# Reading a helical surface: seventeen antibody mutants against an acyl carrier protein synthase

The surface in question is mostly helical. Glu17, Tyr20, Thr22 and Glu25 lie along one stretch; Asp34, Ile37, Arg38, Arg42, Phe47 and Leu48 lie along another, with Glu44 in a loop between them. Greasy patches sit beside acidic residues and a few arginines, so a binder meets several kinds of chemistry at once.

The target is holo-[acyl-carrier-protein] synthase from Candidatus Calescamantes bacterium, an enzyme family that attaches the phosphopantetheine arm to acyl carrier proteins. The binder is an antibody Fv, with chains VH and VL. Every structure and every binding outcome here is computed, not measured at the bench.

Target: MMVKGVGIDIIRISRVEKVYSTHGERFLKRVFSDEEIRYILRSEAKFLERVASTFSAKEAVFKTIGMKRPIIFREIEIIRKPFPSVRIYGHTKDEALRKGIHQIFVSISHDGDLCITIAIAVG

Starting design: VH: QVQLQHSGGGLEQPGGSLRISCAASGFTKNVLGFSWVRQAPGKGLQWVSTISLILGLAHYADSVRGRFTVSRDTSKNMVYLQMNSLRVEDTALYYCVKYNIYKEFWGQGTLVTVSS VL: DIQMTQSPATLSVSPGETVTLSCRASQSKSGYRAWYRHKAGQAPMILVSGASKLKSGAPARFSGSGYGTEFTLTITSLQSEDFAVYYCLQKNFEGMTFGQGTKVEVK

Co-folded model of the target and the binder:
């Protein structure tokens, strides 16, 4: 297996809070799959943290593929069982396969208001 | 200001059915859900059910699961609790609670009495 | 099934006293914790959420702490409106459970 791309994303949870406060439910439905929303909703105390970490992971994954914006966020799904793993669909999957990407790994960390994700695409 | 208006309470027989409702006005963008909480005479607070607005997921206390159904009507901005197979122990003041990640608002409650 | 046990059941105290109410959960689960004040004839009021976050509108004399299965509410310098019933709560996405209540009454 060879590394095909590396992506990193850092986001402030407070910035995500502003987006959520402005757009509410519409933002969540546009960005996240039903499974991701179920994970986000498991804890009200961690709601914003989970929105931010899932969003940041999608950004990091997108950067590993090197395709043109805009991101189709629902085509990049972050699954927790219990550690984060990545599923890719649609046009995003086609582009990843064209670039020889077989699998994408993510690691997510947060401290205070900051959430950081690294993603590594391999093929 | 957020105002929660209750209706639909009253007297019913054991085994009967009743629907109570809560009209919610005010904020709509960041509401996570609604909960029903009841207090029987001389007793403490007891959670009854919750409906999450994003996915429409409903959850119920064991004591009411299978008998009560929580639902919403977004066109009328209403939340309902359909109470079937009523029992005497369902007698209580029923509060609706509207919440988001920051705060919660409680209605004044509606009284449901179940007696033969 | 989480059971929440509050102690004491009743507390008789004078205005200006400092008191601590306790709540014990039967299981420690990932979730949300809160304390409520319930005055007769009014809807319950949330005071503290999480481990110790004072809610907007709650008086500064209230503070919370705790970890694992045990958490507390401290009321410094009791005021007349603080003679009420207090409930602890634990919840997660599957449901929530209130404690049985602690009545704080004037001595």
């Amino acid at each position: 297996m060879m590394v095909k791309g590396v992506g990193i994303d850092i986001i402030r949870i407070s910035r995500v809070e502003k987006v959520y406060s402005t757009h509410g439910e519409r933002f969540l439905k546009r960005v996240f799959s039903d499974e991701e929303i179920r994970y986000i909703l498991r804890s009200e105390a961690k709601f914003l943290e989970r929105v931010a970490s899932t969003f940041s992971a999608k950004e990091a994954v997108f950067k590993t593929i090197g395709m043109k914006r805009p991101i189709i966020f629902r085509e990049i799904e972050i699954i927790r069982k219990p550690f984060p793993s990545v599923r890719i669909y649609g046009h995003t999957k086609d582009e990843a396969l064209r670039k020889g990407i077989h699998q994408i790994f993510v690691s997510i960390s947060h401290d205070g208001d900051l959430c950081i994700t690294i993603a590594i695409a391999v093929g | 200001q957020v105002q929660l208006q209750h209706s639909g309470g009253g007297l019913e027989q054991p085994g009967g059915s009743l629907r109570i409702s809560c009209a919610a006005s005010g904020f709509t963008k960041n509401v996570l859900g609604f909960s029903w909480v009841r207090q029987a005479p001389g007793k403490g607070l007891q959670w009854v059910s919750t409906i999450s607005l994003i996915l429409g997921l409903a959850h119920y206390a064991d004591s009411v699961r299978g008998r009560f159904t929580v639902s919403r009507d977004t066109s009328k901005n209403m939340v309902y609790l359909q109470m079937n197979s009523l029992r005497v122990e369902d007698t209580a003041l029923y509060y609706c609670v509207k919440y988001n990640i920051y705060k919660e608002f409680w209605g004044q409650g509606t009284l449901v009495t179940v007696s033969s | 099934d989480i059971q929440m046990t509050q102690s004491p059941a009743t507390l008789s105290v004078s205005p200006g006293e400092t008191v601590t109410l306790s709540c014990r959960a039967s299981q420690s689960k990932s979730g949300y914790r809160a304390w409520y004040r319930h005055k007769a004839g009014q809807a319950p009021m949330i005071l503290v959420s999480g481990a110790s976050k004072l809610k907007s509108g709650a008086p500064a004399r209230f503070s919370g702490s705790g970890y694992g299965t045990e958490f507390t509410l401290t009321i410094t310098s009791l005021q007349s409106e603080d003679f009420a019933v207090y409930y602890c709560l634990q919840k997660n996405f599957e449901g929530m459970t209130f404690g049985q209540g602690t009545k704080v009454e004037v001595k």

Residues are numbered sequentially along each chain, not by an antibody scheme. In the starting design, VH supplies most of the contacts and VL adds two from CDR-L3. Each mutant is compared with the current lead, which changes only when a mutant is predicted to do better.

## 1. VH Ile101 and VL Lys91

What happens when VH isoleucine 101 goes to leucine in CDR-H3 and VL lysine 91 goes to threonine in CDR-L3? The mutant is much less likely to bind, by the model, and the starting design remains the current lead. Ile101 rests against target Phe47 and Leu48, while Lys91 forms a salt bridge with target Glu44. Threonine has no charge to offer Glu44, which may contribute. The mutant's own placement is too uncertain to read new contacts, and the two substitutions cannot be separated.

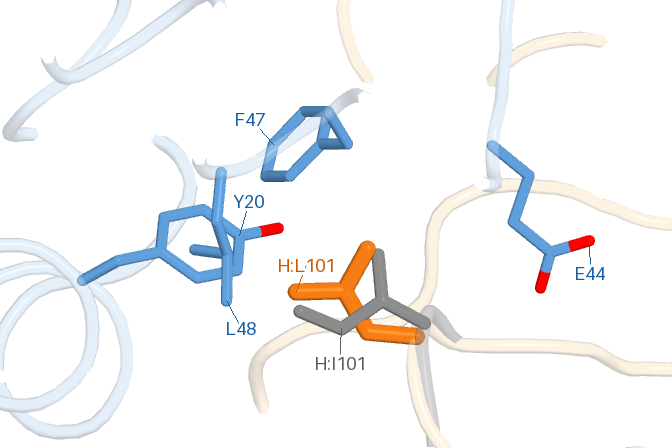
VH isoleucine 101 to leucine near target Tyr20, Glu44, Phe47 and Leu48, with the old side chain gray, the new one orange and the target's residues blue. Only one of the repeated predictions is pictured each time, with dashes for its possible hydrogen bonds; the discussion ignores those that don't recur across predictions.

## 2. VH Leu55 and Leu57

Can CDR-H2 take leucine 55 to methionine together with leucine 57 to phenylalanine? This mutant underperforms the current lead in silico, so nothing is carried forward. Leu55 sits against target Asp34, Ile37 and Arg38; Leu57 only grazes Arg38. Both replacements are still hydrophobic, so loss of greasy character is not an obvious cause. With no reliable pose for the mutant, the contacts leave the result unexplained.

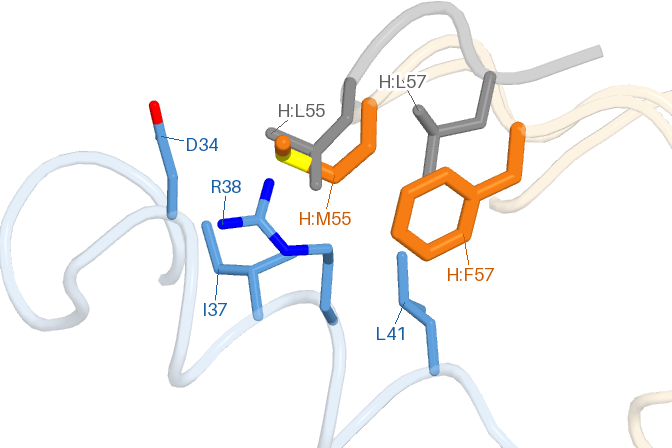
VH leucine 55 to methionine and leucine 57 to phenylalanine, near target Asp34, Ile37, Arg38 and Leu41.

## 3. VH Asn30 and VL Phe93

How does the design respond to VH asparagine 30 to isoleucine in CDR-H1, paired with VL phenylalanine 93 to tyrosine in CDR-L3? By the model, binding becomes far less likely, and the current lead stands. Asn30 lies against target Tyr20, and Phe93 against target Arg42. One substitution removes a polar group and the other adds a hydroxyl, but the model gives no dependable position for either new side chain. Neither can be singled out.

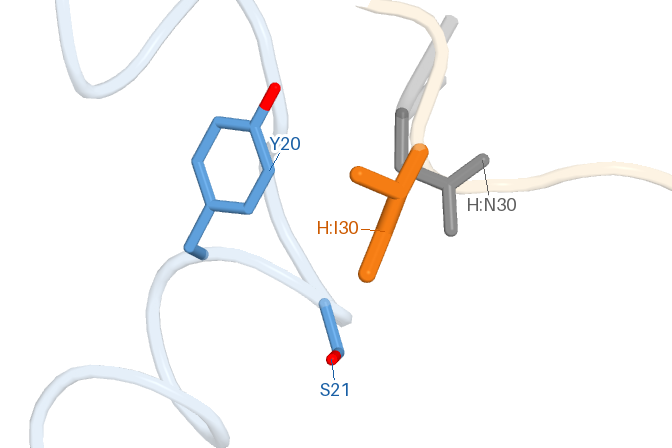
VH asparagine 30 to isoleucine, near target Tyr20 and Ser21.

## 4. VH Leu55 and Leu57 again

What if leucine 55 becomes glycine and leucine 57 becomes valine, both in CDR-H2 of VH? The mutant underperforms by a wide margin in silico, and the current lead is kept. Leu55 is the one with substantial contacts, to target Asp34, Ile37 and Arg38. Glycine has no side chain to cover them, a likely part of the loss, though valine 57 came along too and the mutant's pose is unclear.

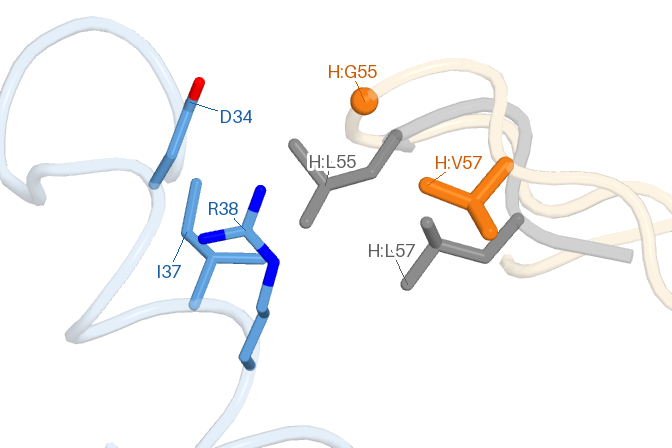
VH leucine 55 to glycine and leucine 57 to valine, near target Asp34, Ile37 and Arg38.

## 5. VH Leu57 and Tyr102

Does VH accept leucine 57 to methionine in CDR-H2 with tyrosine 102 to arginine in CDR-H3? It is much less likely to bind, by the model, and the current lead does not change. Tyr102 leans on target Glu17 and hydrogen-bonds to it. An arginine might be expected to suit that acidic residue, yet the prediction goes the other way. Without a trustworthy pose, the contacts cannot say why.

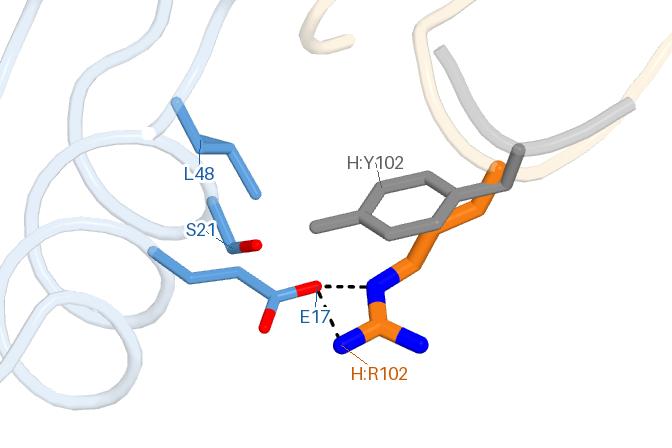
VH tyrosine 102 to arginine, near target Glu17, Ser21 and Leu48.

## 6. VH Leu57 and VL Tyr32

What do VH leucine 57 to isoleucine, in CDR-H2, and VL tyrosine 32 to phenylalanine, in CDR-L1, do together? This mutant outperforms the starting design in silico and becomes the current lead. Residue 57 still makes only slight contact with target Arg38, and VL residue 32 shifts from grazing Ala45 to grazing Glu44. Elsewhere, VH Ile54 gains contact with target Lys29, while VH Leu32 loses Glu44. These small changes do not clearly account for the gain, nor show which substitution matters.

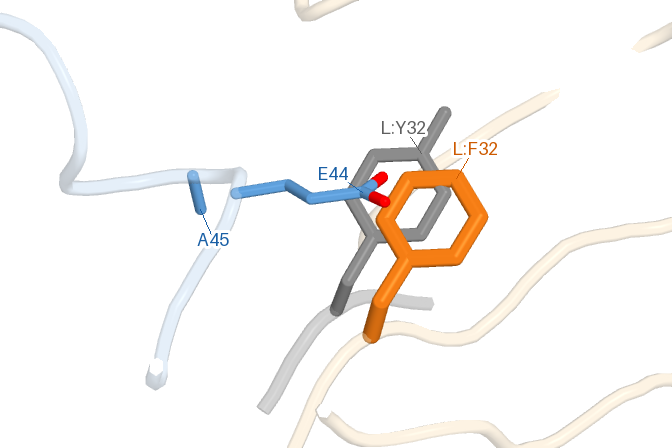
VL tyrosine 32 to phenylalanine, near target Glu44 and Ala45.

## 7. VH Lys29 and Leu55

Can VH exchange lysine 29 for alanine in CDR-H1 and leucine 55 for tyrosine in CDR-H2? The model rates this mutant far less likely to bind, so the current lead carries on. Lys29's side chain hydrogen-bonds to the backbone of target Thr22, and alanine cannot replace that bond, which plausibly hurts. Leu55 sits among target Asp34, Ile37, Arg38 and Leu41. How tyrosine would fit there is unresolved, and the two effects remain tangled.

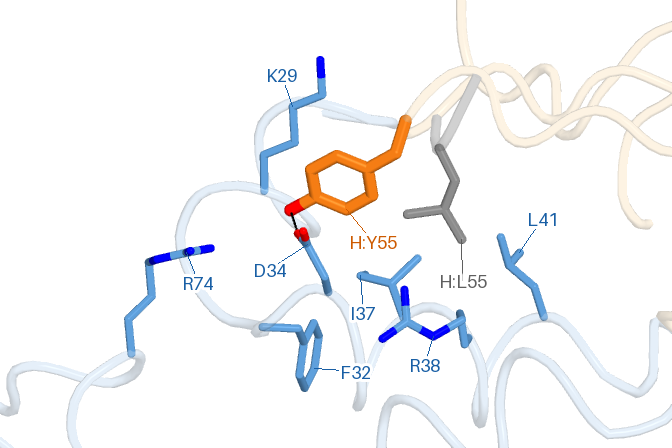
VH leucine 55 to tyrosine, near target Lys29, Phe32, Asp34, Ile37, Arg38, Leu41 and Arg74.

## 8. VH Ser52

What does serine 52 to tyrosine do in CDR-H2 of VH? On its own, it makes the design much more likely to bind, by the model, and the mutant becomes the current lead. Serine only brushes target Leu41; tyrosine brushes both Leu41 and Glu44. Bigger changes appear nearby: VL Glu94 forms a salt bridge with target Arg42, and VH Leu32 regains Glu44, although VH Leu55 lets go of Leu41. The larger aromatic side chain may help by favoring this rearrangement rather than through its own light contacts.

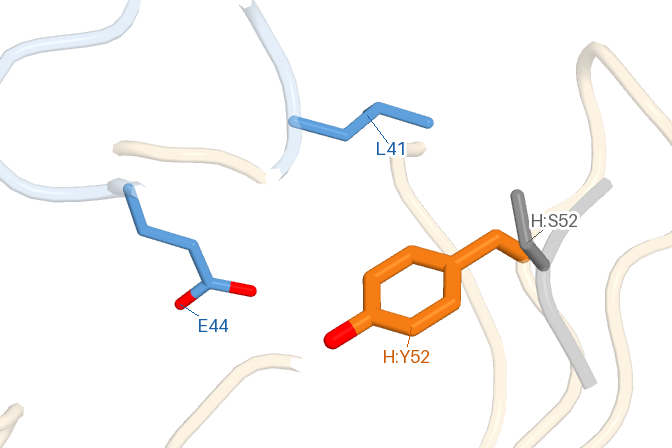
VH serine 52 to tyrosine, near target Leu41 and Glu44.

## 9. VH Leu32

Would leucine 32 to tyrosine improve CDR-H1 of VH? The two designs come out about level in the prediction, so the current lead keeps its leucine. Leu32 lies against target Leu41, Glu44 and Phe47. Tyrosine holds all three and adds a hydrogen bond to the backbone of Leu41. That extra bond brings no clear predicted benefit, perhaps because a hydrophobic side chain already suits this spot.

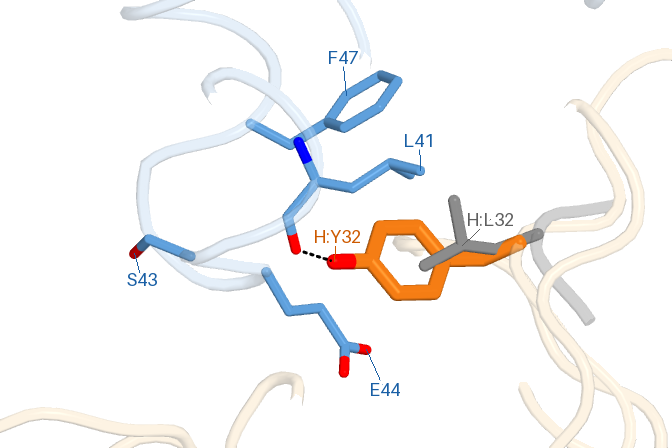
VH leucine 32 to tyrosine, near target Leu41, Ser43, Glu44 and Phe47.

## 10. VH Leu53 and Tyr99

What follows from leucine 53 to threonine in CDR-H2 and tyrosine 99 to arginine in CDR-H3, both in VH? This mutant is more likely to bind, by the model, and it replaces the current lead. Leu53 has no steady contact with the target, whereas Thr53 hydrogen-bonds to Glu25. Tyr99 merely grazes Glu44, whereas Arg99 forms a salt bridge with it. Matching polar and positive groups to acidic residues is a reasonable explanation, though the two substitutions share the credit. The backbones of Lys29 and Ile54 also gain hydrogen bonds to Glu25, and that of Asn30 gains one to Tyr20.

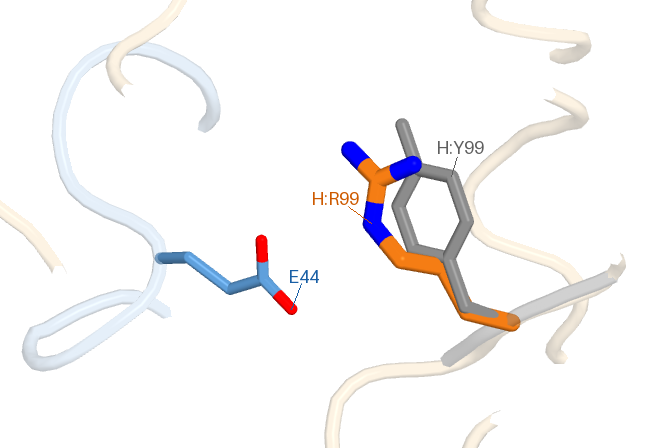
VH tyrosine 99 to arginine, near target Glu44.

## 11. VH Asn30 and Arg99

How does VH fare with asparagine 30 to leucine in CDR-H1 and arginine 99 back to tyrosine in CDR-H3? In silico it neither outperforms nor underperforms the current lead by any clear amount, so the lead stays. Leu30 touches target Tyr20 and Ser21 but gives up the backbone hydrogen bond to Tyr20. Tyr99 returns to a light touch on Glu44, without the salt bridge. VH Leu32 meanwhile gains Leu41. Gains and losses may offset one another, but the pair cannot show how.

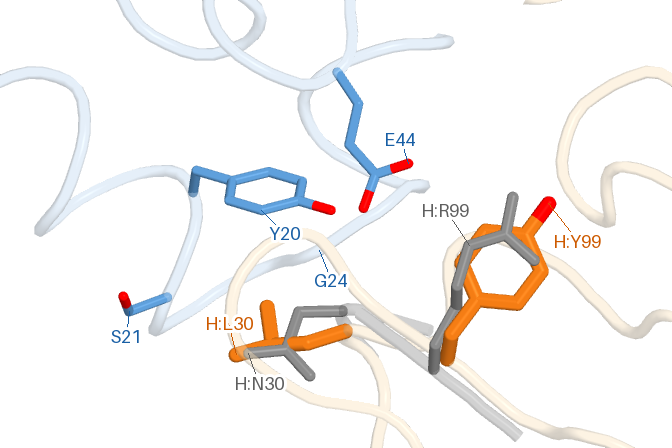
VH asparagine 30 to leucine and arginine 99 to tyrosine, near target Tyr20, Ser21, Gly24 and Glu44.

## 12. VH Asn30 and Tyr102

Can asparagine 30 shrink to alanine in CDR-H1 while tyrosine 102 becomes threonine in CDR-H3, again in VH? The mutant is less likely to bind, by the model, and the current lead holds. Ala30 still meets target Tyr20 but loses the backbone hydrogen bond there. Thr102 only skims Glu17, where Tyr102 had a hydrogen bond and broader contact. Lys29's backbone pairing with Glu25 goes too. The smaller side chains probably cover less of the target, but the shares are unknown.

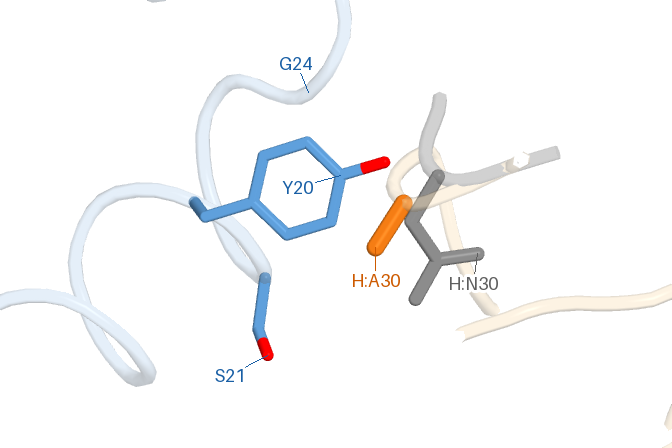
VH asparagine 30 to alanine, near target Tyr20, Ser21 and Gly24.

## 13. VH Asn30 and VL Lys91

What about VH asparagine 30 to phenylalanine, in CDR-H1, with VL lysine 91 to asparagine, in CDR-L3? It underperforms in silico, and the current lead survives. Phe30 moves from target Tyr20 to Ser21 and drops the backbone hydrogen bond. Asn91, being uncharged, cannot keep the salt bridge with Glu44, a plausible cost. VH Tyr52 picks up a hydrogen bond to Glu44, but Lys29's backbone bond to Glu25 disappears.

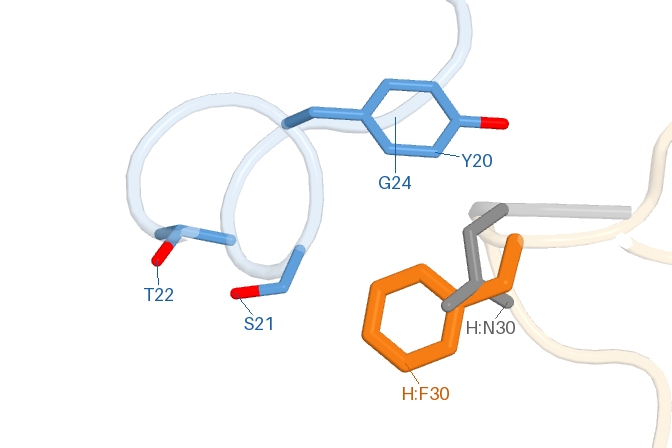
VH asparagine 30 to phenylalanine, near target Tyr20, Ser21, Thr22 and Gly24.

## 14. VH Ile54

Will CDR-H2 of VH tolerate isoleucine 54 to glutamate? This single substitution makes binding far less likely, by the model, and the current lead is unchanged. Ile54 nestles among target Glu25, Leu28, Lys29 and Ile37, with a backbone hydrogen bond to Glu25. Glu54 keeps only Glu25 and Leu28, and its negative charge sits near another negative charge, a likely source of the penalty. Contacts from VH Leu55 to Arg38 and from VL Phe93 and Glu94 to Arg42 also vanish.

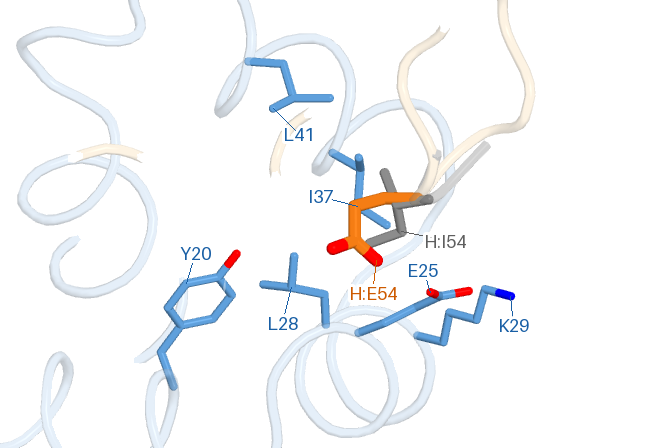
VH isoleucine 54 to glutamate, near target Tyr20, Glu25, Leu28, Lys29, Ile37 and Leu41.

## 15. VH Tyr52

Is arginine a match for tyrosine at position 52 in CDR-H2 of VH? Tyrosine 52 to arginine leaves the mutant less likely to bind, by the model, so the current lead retains tyrosine. Tyr52 only brushes target Leu41, while Arg52 forms a salt bridge with Glu44. Against that, Ile54 loses its backbone hydrogen bond to Glu25, Leu55 loses Arg38, and VL Glu94 loses its salt bridge with Arg42. The new charge pair apparently does not repay those losses.

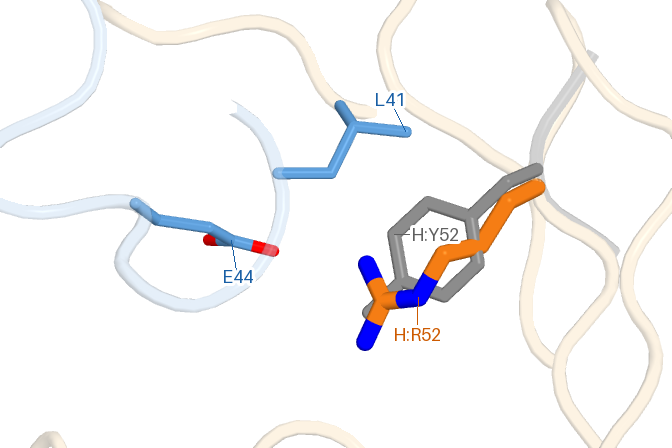
VH tyrosine 52 to arginine, near target Leu41 and Glu44.

## 16. VH Tyr52 and Ile101

What if VH takes tyrosine 52 to lysine in CDR-H2 and isoleucine 101 to leucine in CDR-H3? The pair underperforms in silico, and the current lead remains. Lys52 still just grazes target Leu41, and Leu101 keeps the contacts of Ile101 with Tyr20, Phe47 and Leu48. The visible differences lie elsewhere: Ile54 gains Leu41, but VL Phe93 loses it, and VL Glu94 loses its salt bridge with Arg42. That lost bridge may matter; which substitution causes it is unclear.

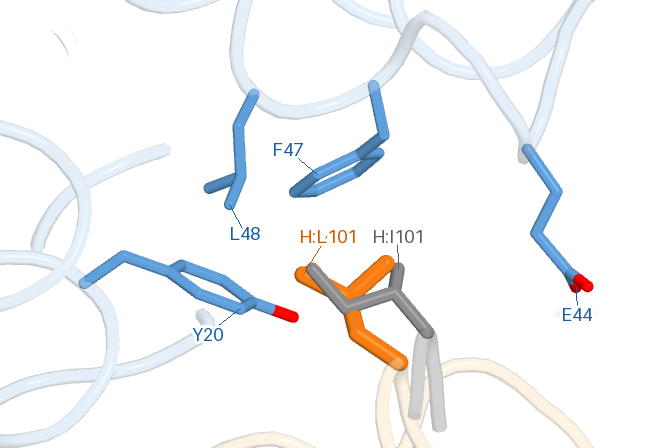
VH isoleucine 101 to leucine, near target Tyr20, Glu44, Phe47 and Leu48.

## 17. VH Asn30 once more

Does asparagine 30 to aspartate, alone in CDR-H1 of VH, change anything? The prediction puts it roughly even with the current lead, which therefore stays in place. Asp30 keeps both the contact with target Tyr20 and the backbone hydrogen bond to it. With the same contacts listed, a similar outcome is unsurprising, and the added negative charge shows no clear effect.

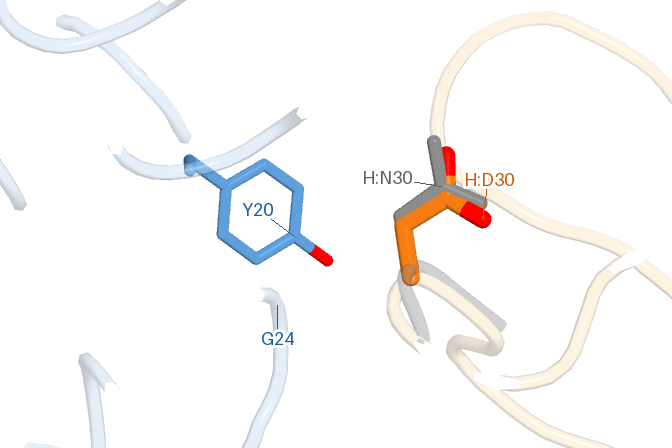
VH asparagine 30 to aspartate, near target Tyr20 and Gly24.

## The final design

The overall best is the mutant from trial 10. It differs from the start by serine 52 to tyrosine, leucine 53 to threonine, leucine 57 to isoleucine and tyrosine 99 to arginine in VH, and tyrosine 32 to phenylalanine in VL. It is much more likely to bind than the starting design, by the model; whether it binds in reality is unknown.

Final design: VH: QVQLQHSGGGLEQPGGSLRISCAASGFTKNVLGFSWVRQAPGKGLQWVSTIYTILGIAHYADSVRGRFTVSRDTSKNMVYLQMNSLRVEDTALYYCVKRNIYKEFWGQGTLVTVSS VL: DIQMTQSPATLSVSPGETVTLSCRASQSKSGFRAWYRHKAGQAPMILVSGASKLKSGAPARFSGSGYGTEFTLTITSLQSEDFAVYYCLQKNFEGMTFGQGTKVEVK

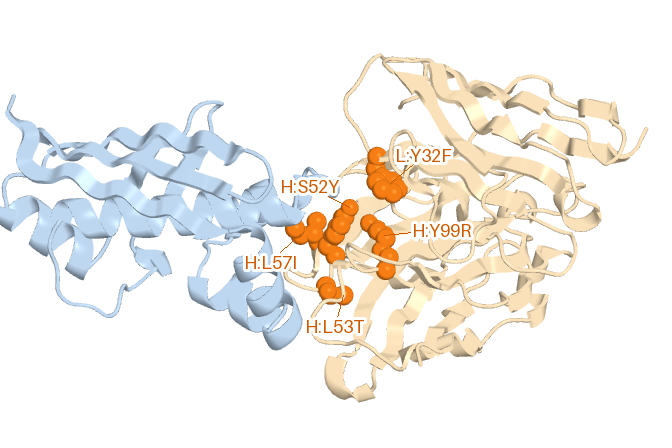
The whole final complex, with the target pale blue, the binder pale orange and the side chains that differ from the start shown as orange spheres.

## What this target wants from a binder

The predictions favor a hydrophobic center with well-placed polar and charged groups around it. In VH, Ile54 and Leu55 cover target Ile37 and its neighbors, while Leu32 and Ile101 cover Phe47. Glutamate at 54 is the clearest thing to avoid, since it was tried alone. Methionine, glycine and tyrosine at 55 all appear in losing mutants, but always with a partner. Leucine at 101 also loses only in pairs, and tyrosine at 32 is about as good as leucine.

Acidic target residues favor complementary partners: VH Thr53 for Glu25, VH Tyr102 for Glu17, and VH Arg99 and VL Lys91 for Glu44. The support is uneven. Arg99 and Thr53 arrived together, and a mutant with Tyr99 and Leu30 scored about level. Replacements at Tyr102 and Lys91 lost only alongside other substitutions. Positive charge is no universal remedy either: arginine at VH 52 gains a salt bridge with Glu44 and still does worse than tyrosine, the predicted favorite there.

VH Lys29 is worth keeping for its bonds to Thr22 and Glu25, though alanine was never tested alone. Position 30 is more forgiving: aspartate matches asparagine, and leucine does so in a pair, while isoleucine, alanine and phenylalanine appear only in losing pairs. On VL, the predictions favor Phe93 and Glu94 around Arg42. The broader lesson is to judge a substitution by the whole interface, because a new contact can come at the expense of several old ones.